# Refining a minibinder against bacterial tRNA-specific adenosine deaminase

The binder covers a largely helical patch of bacterial tRNA-specific adenosine deaminase, where nonpolar side chains and glycines are bordered by asparagines and by loops carrying a proline and charged residues.

Target sequence: MSCINNDDFFMKEALKEAKNAAQIGEVPVGAVVVAHGKIIARSHNQVQLLKDPTAHAELLAITAANNYLGSKYLIDCTLYVTLEPCVMCGGALYWSQLKRIVFGASDLKRGYRTLTASILHPKTEVEPNILEQECHKLLICFFKQRRNAIL

Starting binder, 70 residues: QRLSEAQQYKRLRRQAVVYFLKIALEKAAKSDPALAEEIEELLAAFADGNPDPEAFQRLERIIDKFFARQ

Predicted starting complex, target first:
Amino acid sequence: MSCINNDDFFMKEALKEAKNAAQIGEVPVGAVVVAHGKIIARSHNQVQLLKDPTAHAELLAITAANNYLGSKYLIDCTLYVTLEPCVMCGGALYWSQLKRIVFGASDLKRGYRTLTASILHPKTEVEPNILEQECHKLLICFFKQRRNAIL
Amino acid sequence: QRLSEAQQYKRLRRQAVVYFLKIALEKAAKSDPALAEEIEELLAAFADGNPDPEAFQRLERIIDKFFARQ
Repeated sequence: MSCINNDDFFMKEALKEAKNAAQIGEVPVGAVVVAHGKIIARSHNQVQLLKDPTAHAELLAITAANNYLGSKYLIDCTLYVTLEPCVMCGGALYWSQLKRIVFGASDLKRGYRTLTASILHPKTEVEPNILEQECHKLLICFFKQRRNAIL
Repeated sequence: QRLSEAQQYKRLRRQAVVYFLKIALEKAAKSDPALAEEIEELLAAFADGNPDPEAFQRLERIIDKFFARQ
């Protein structure tokens, strides 16, 4: 039995959240948390809105998932996020003990993988680069539009 | 007792920031003792769970030094 992970479907849901962020002028990163085939939390980047440099999509989505489950651990959950999590978020991801993390676009400058492979919990599975092109294009288009608007 | 959503966010934020600052401290301790001392002060402020606005400004500068957010 091999088709219970519909990663493309859930990453598209995270992309919808990323597009919502873009509409309000936030860097377009979106996230959903899935448990038992059901989305239990979703959020997007809100750094500007909350005036909090740590208000990343994955932290906000994990918070909502903890609240939904009434649990500080997410051992049966998969996080889908449209951009490779940053190093700072790695600490929260580690302690959340997620079963699985799926990300879209790689982040070669700020991604958690720029430090060490051991920054995440050793039992957490990682699936990189699901819908990578779509996730990357959204980011590129957002920054091009902002550059043009400044001009 | 169950934490509110705002308290749960602050808990996760503290965990993320403390983890990052410990990594940054290890790197700074090898090459820049003055920076390491600054990071130790900031680490104490965030581990306490009651950072003031200046602590967030300092955190942003440390984040920028080790990597930049777009």

The binder's first helix makes most of the initial contacts. Its Tyr9 and Arg13 engage target Asp52 and Thr54, while its Ala16, Val17 and Phe20 gather around target Met88. The third helix reaches target Pro53, Val87 and Arg110.

All structures and effects here come from comparing computed models, not from measurement. Each round makes one substitution in the baseline, the best design so far.

## Round 1: Val17Leu

Binder Val17, in the first helix, rests against target Met88. When the Val17Leu variant is examined for binding, the prediction is a loss relative to the baseline.

No reliable pose emerges, so the new contacts are unknown. Leucine may be too long for the space beside the methionine. Valine stays.

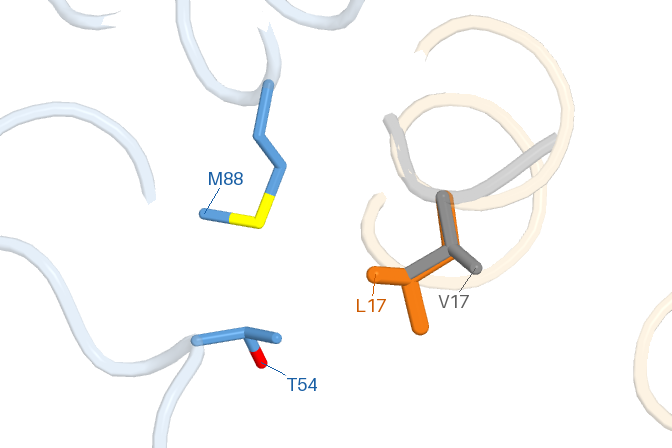
Val17Leu near target Thr54 and Met88, with the old side chain in gray, the new one in orange and target residues in blue. The close-ups each come from a single predicted structure, whose polar contacts are dashed; only those that persist from model to model count as bonds in the text.

## Round 2: Glu5Tyr

Early in the first helix, binder Glu5 only grazes target Thr63, Ala64 and Asn67. The computed effect of Glu5Tyr is favorable for binding, and it enters the baseline.

Tyrosine settles against those same residues. Its broad ring probably covers this uncharged stretch of helix better than a flexible glutamate, which prefers to remain in water.

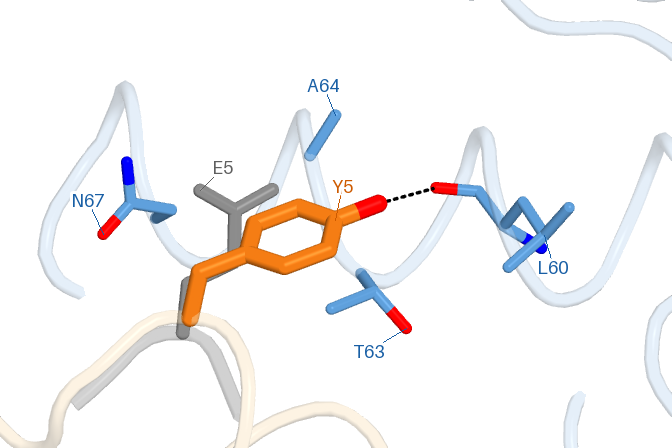
Glu5Tyr beside target Thr63, Ala64 and Asn67.

## Round 3: Tyr19Phe

Tyr19Phe removes the hydroxyl from a first-helix ring that lies against target Gly91 and Ile119. Predicted affinity increases relative to the baseline, so the substitution is kept.

Phenylalanine retains both contacts and, in this model, also meets target Val87 and Gly90. Glycines leave room for a ring to approach the backbone, and this mostly nonpolar patch seems to prefer one without a polar tip.

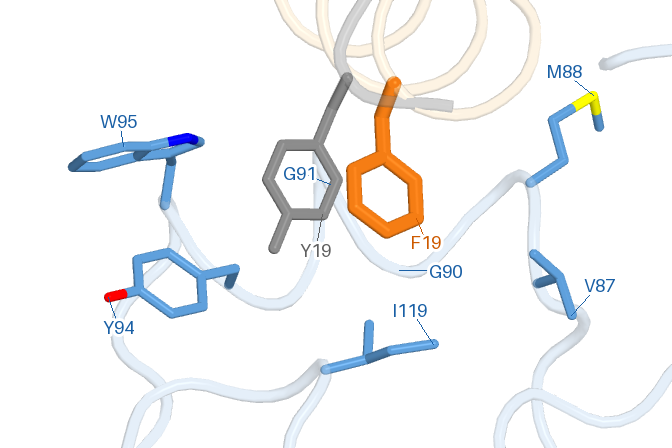
Tyr19Phe among target Val87, Gly90, Gly91 and Ile119.

## Round 4: Phe56Leu

In the third helix, binder Phe56 leans on target loop residues Asp52 and Pro53. The complex bearing Phe56Leu is predicted to be tighter, and this variant becomes the baseline.

Leucine touches the same pair, while binder Gln8 loses its hydrogen bond and packing with target Asn67. The contacts do not explain the gain, though a smaller side chain may fit the loop more comfortably.

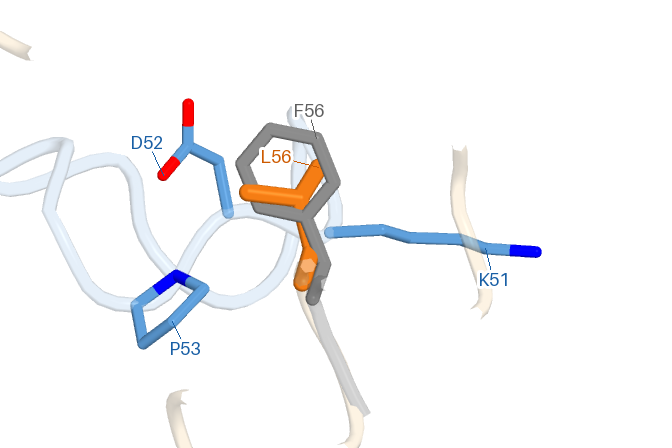
Phe56Leu next to target Lys51, Asp52 and Pro53.

## Round 5: Gln8Arg

Binder Gln8, in the first helix, touches target Asn66 and hydrogen-bonds to its backbone. In the models, Gln8Arg appears to have little effect on binding, so glutamine remains.

Arginine stretches across target Asn66, Asn67 and Gly70 but gives up the hydrogen bond. Binder Arg11 also loses its bond to target Asn66, and binder Gln15 leaves target Ala92. The wider reach may simply offset these losses.

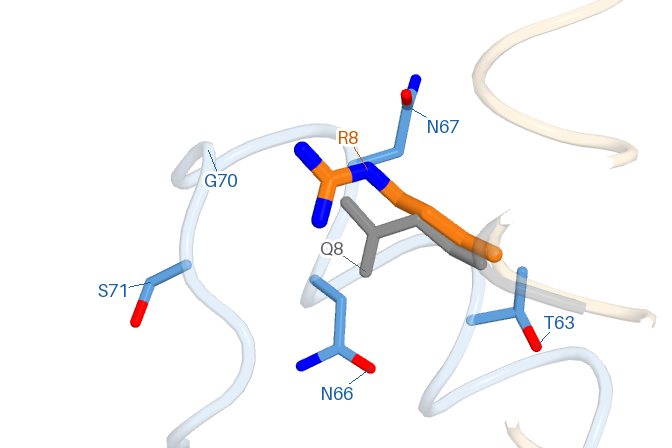
Gln8Arg alongside target Asn66, Asn67 and Gly70.

## Round 6: Phe19Ser

The ring of binder Phe19 covers target Gly91 and Ile119. With Phe19Ser, affinity is expected to fall sharply, and the baseline stands.

Serine reaches only Gly91. Binder Gln8 and Tyr9 gain hydrogen bonds, but packing is lost at target Pro53, Asn66 and Ala92. A small polar side chain probably leaves exposed the nonpolar surface that the ring buries.

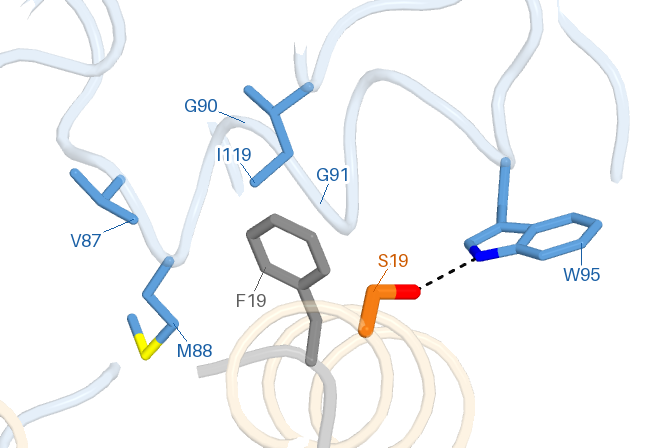
Phe19Ser with target Val87, Gly91, Trp95 and Ile119.

## Round 7: Asp64Gln

Binder Asp64, in the third helix, forms a salt bridge with target Arg110. Modelling the binding of the Asp64Gln variant gives rough parity with the baseline, which keeps aspartate.

The neutral glutamine makes no lasting contact with the target. The bridge therefore seems to add little, as is common when water competes for both charges.

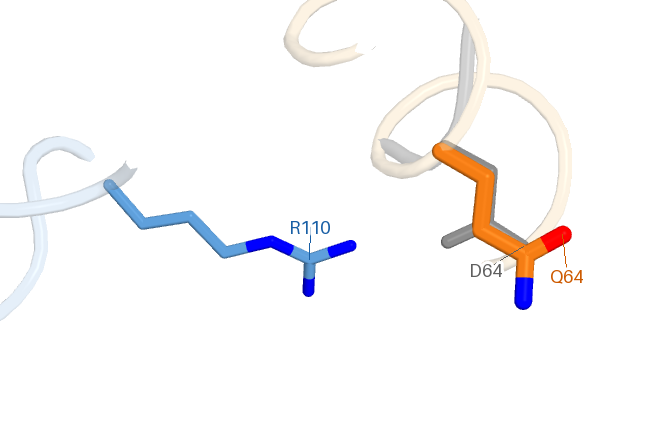
Asp64Gln and target Arg110.

## Round 8: Leu59Ile

The binder's Leu59, also in the third helix, sits against target Pro53. The predicted effect of Leu59Ile is unfavorable for binding, so leucine is retained.

Isoleucine has no steady hold on the target. Binder Arg11 loses target Asn66 and Lys72, and binder Leu12 loses target Thr63, although binder Gln8 gains bonds to target Asn67. Isoleucine branches closer to the backbone, which may keep its bulk from reaching the proline.

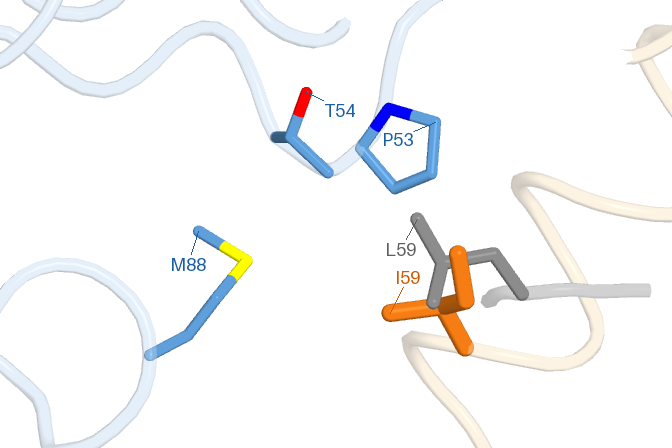
Leu59Ile near target Pro53, Thr54 and Met88.

## Round 9: Phe19Tyr

Phe19Tyr restores the hydroxyl to the binder ring that contacts target Gly91 and Ile119. Computed affinity drops far below that of the baseline, and phenylalanine stays.

Tyrosine keeps both contacts and adds target Gly90, but binder Gln15 and Ile63 part from target Ala92 and Met88, respectively. The hydroxyl may be costly to bury or may shift the neighboring packing. Together with rounds 3 and 6, this suggests that the site favors both bulk and nonpolar character.

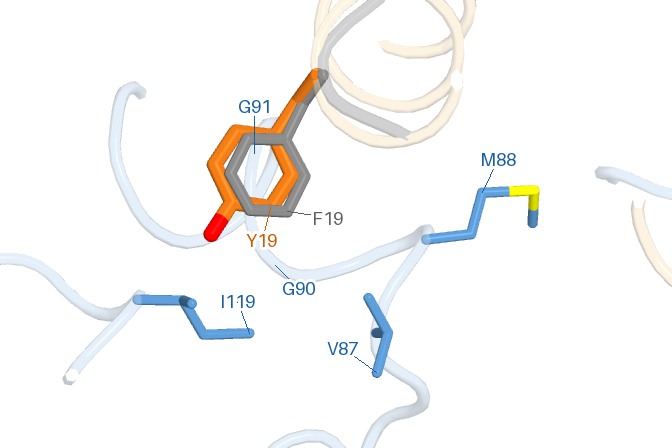
Phe19Tyr beside target Gly90, Gly91 and Ile119.

## Round 10: Arg2His

In the loop at the binder's start, Arg2 hydrogen-bonds to the backbone of target Asn67. The modelled complex bearing Arg2His is about as tight as before, leaving the baseline unchanged.

Histidine loses the bond and merely brushes target Gly70. A hydrogen bond from a chain end, which is often mobile, may be worth little.

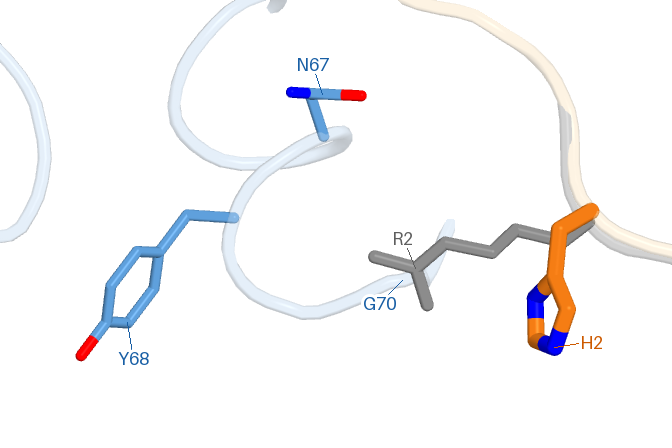
Arg2His near target Asn67, Tyr68 and Gly70.

## Round 11: Gln8Asn

Gln8Asn shortens the binder side chain that touches target Asn66 and bonds to its backbone. The substitution appears to improve predicted binding and is carried forward.

Asparagine still lies against Asn66, without the hydrogen bond. Meanwhile, binder Arg2 gains contact with target Gly70, and the backbone of binder Tyr5 bonds to target Asn67. The shorter side chain may let this end of the helix seat better than glutamine or arginine allows.

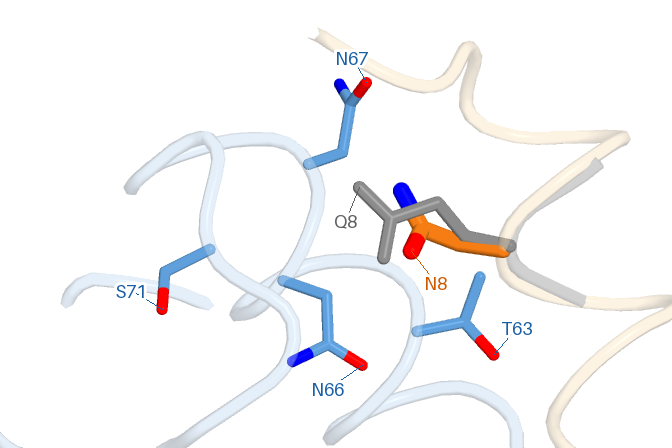
Gln8Asn with target Thr63, Asn66 and Asn67.

## Round 12: Phe67Tyr

Near the end of the third helix, binder Phe67 rests on target Val87 and Arg110. With Phe67Tyr, affinity is expected to stay about level, and the substitution is not adopted.

Tyrosine hydrogen-bonds to the backbones of both residues but packs only against Arg110, while binder Phe19 picks up target Val87. The new bonds may do no more than repay the cost of displacing water.

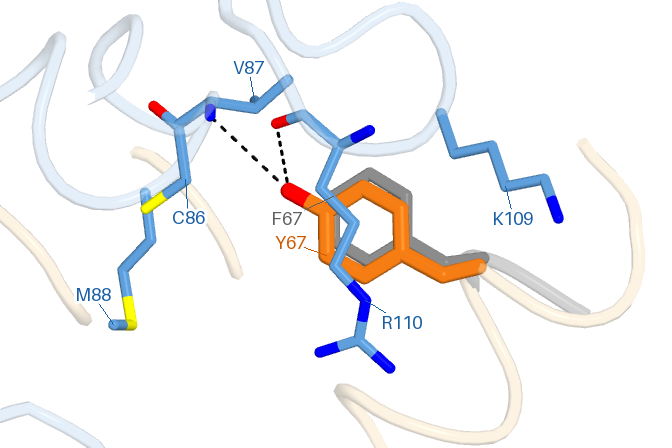
Phe67Tyr among target Val87, Lys109 and Arg110.

## Round 13: Arg11Lys

Binder Arg11, in the first helix, hydrogen-bonds to target Asn66 and lies along target Lys72. For the Arg11Lys variant, the computed result is a loss of binding relative to the baseline. Arginine stays.

Lysine lacks the bond and puts its positive charge close to that of Lys72. Binder Arg2 and Asn8 also lose packing contacts. Arginine's longer reach and more dispersed charge probably let it bond here with less repulsion.

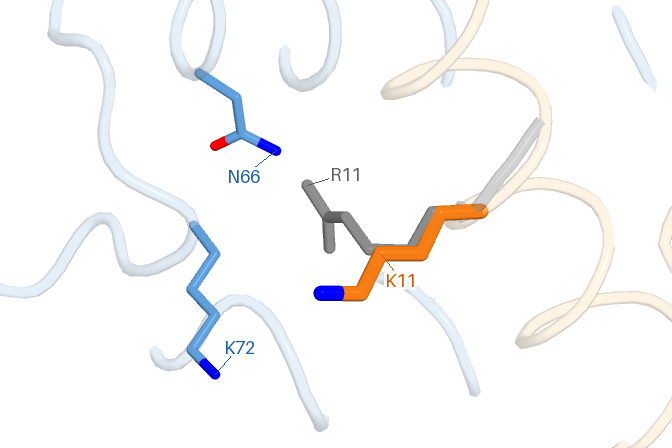
Arg11Lys next to target Asn66 and Lys72.

## Round 14: Phe67Trp

Phe67Trp enlarges the binder ring that meets target Val87 and Arg110. The modelled effect is neutral for binding, so phenylalanine remains.

Tryptophan contacts the same pair, and binder Phe19 again gains target Val87. With all three aromatic residues faring alike, the position seems to have spare room but little reward for filling it.

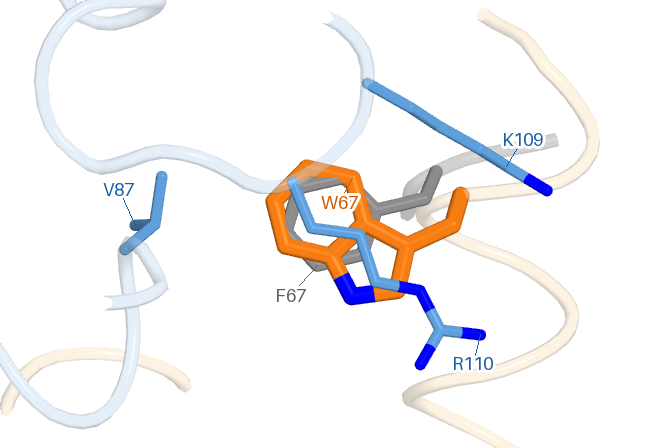
Phe67Trp beside target Val87, Lys109 and Arg110.

## Round 15: Arg2His

Arg2His returns on the baseline containing Asn8, where binder Arg2 touches target Gly70 as well as bonding to the backbone of target Asn67. Predicted affinity roughly matches the baseline, and arginine is kept.

Histidine again only skims Gly70. Similar results in two backgrounds suggest that these loop contacts contribute little.

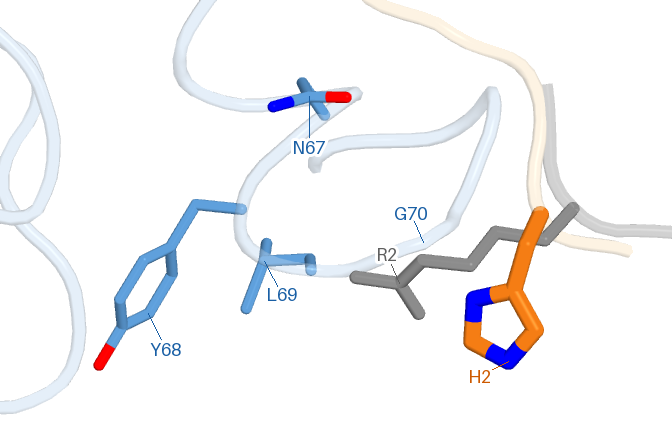
Arg2His alongside target Asn67, Tyr68, Leu69 and Gly70.

## Round 16: Leu59Ser

Leu59Ser puts a small polar residue where the binder's leucine meets target Pro53. The resulting complex is predicted to be far looser, so the baseline holds.

Serine makes no stable contact, and binder Leu56 also lets go of the proline. Binder Glu60 comes near the like-charged target Asp52, and binder Asp64 loses its salt bridge. New contacts at target Val27 and Val87 do not compensate. As in round 8, leucine's shape seems to help position the third helix.

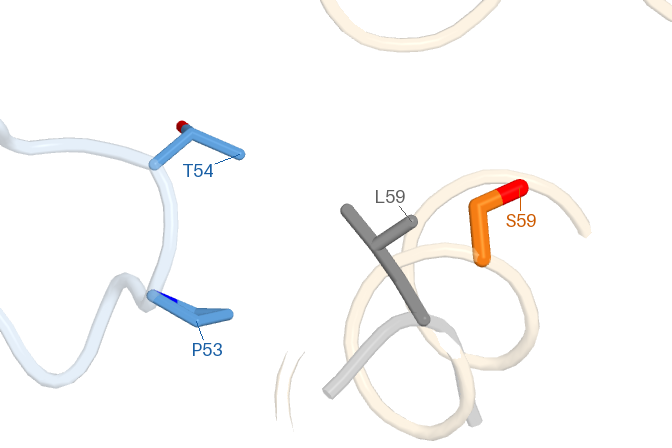
Leu59Ser near target Pro53 and Thr54.

## The final design

The best design is Glu5Tyr+Gln8Asn+Tyr19Phe+Phe56Leu. It is predicted to bind far better than the starting binder, and its interface is modelled with confidence.

Final sequence: QRLSYAQNYKRLRRQAVVFFLKIALEKAAKSDPALAEEIEELLAAFADGNPDPEALQRLERIIDKFFARQ

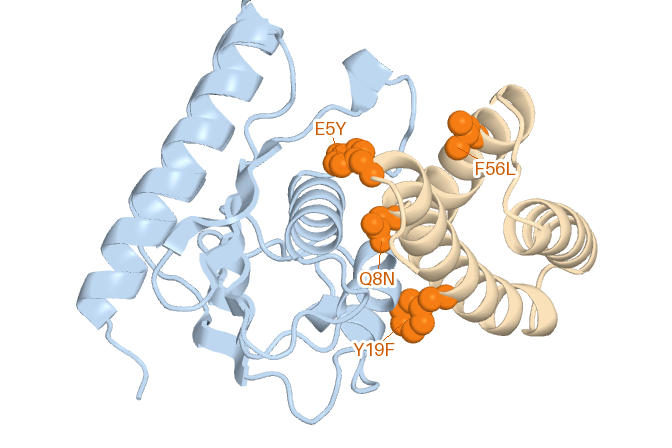
The whole final complex, with the target in pale blue, the binder in pale orange and side chains that differ from the start as orange spheres.

## What this target wants from a binder

Along the binder's first helix, the predictions favor tyrosine at position 5 over target Thr63, Ala64 and Asn67, and phenylalanine at 19 against target Gly91 and Ile119. They also favor a short amide at 8 and arginine at 11 beside target Asn66, and valine at 17. Binder Tyr9, Leu12, Arg13, Ala16 and Phe20 contact the target in both the starting and final designs, but their individual importance is untested.

On the third helix, the predictions favor leucines at 56 and 59 around target Pro53. Binder position 67 accepts any of the aromatic rings tried, while 2 tolerates histidine and 64 tolerates glutamine.

The models argue against serine or tyrosine at binder position 19, serine or isoleucine at 59, leucine at 17 and lysine at 11. Several of these swaps look conservative, yet on this surface a hydroxyl or a shifted branch point is enough to weaken predicted binding.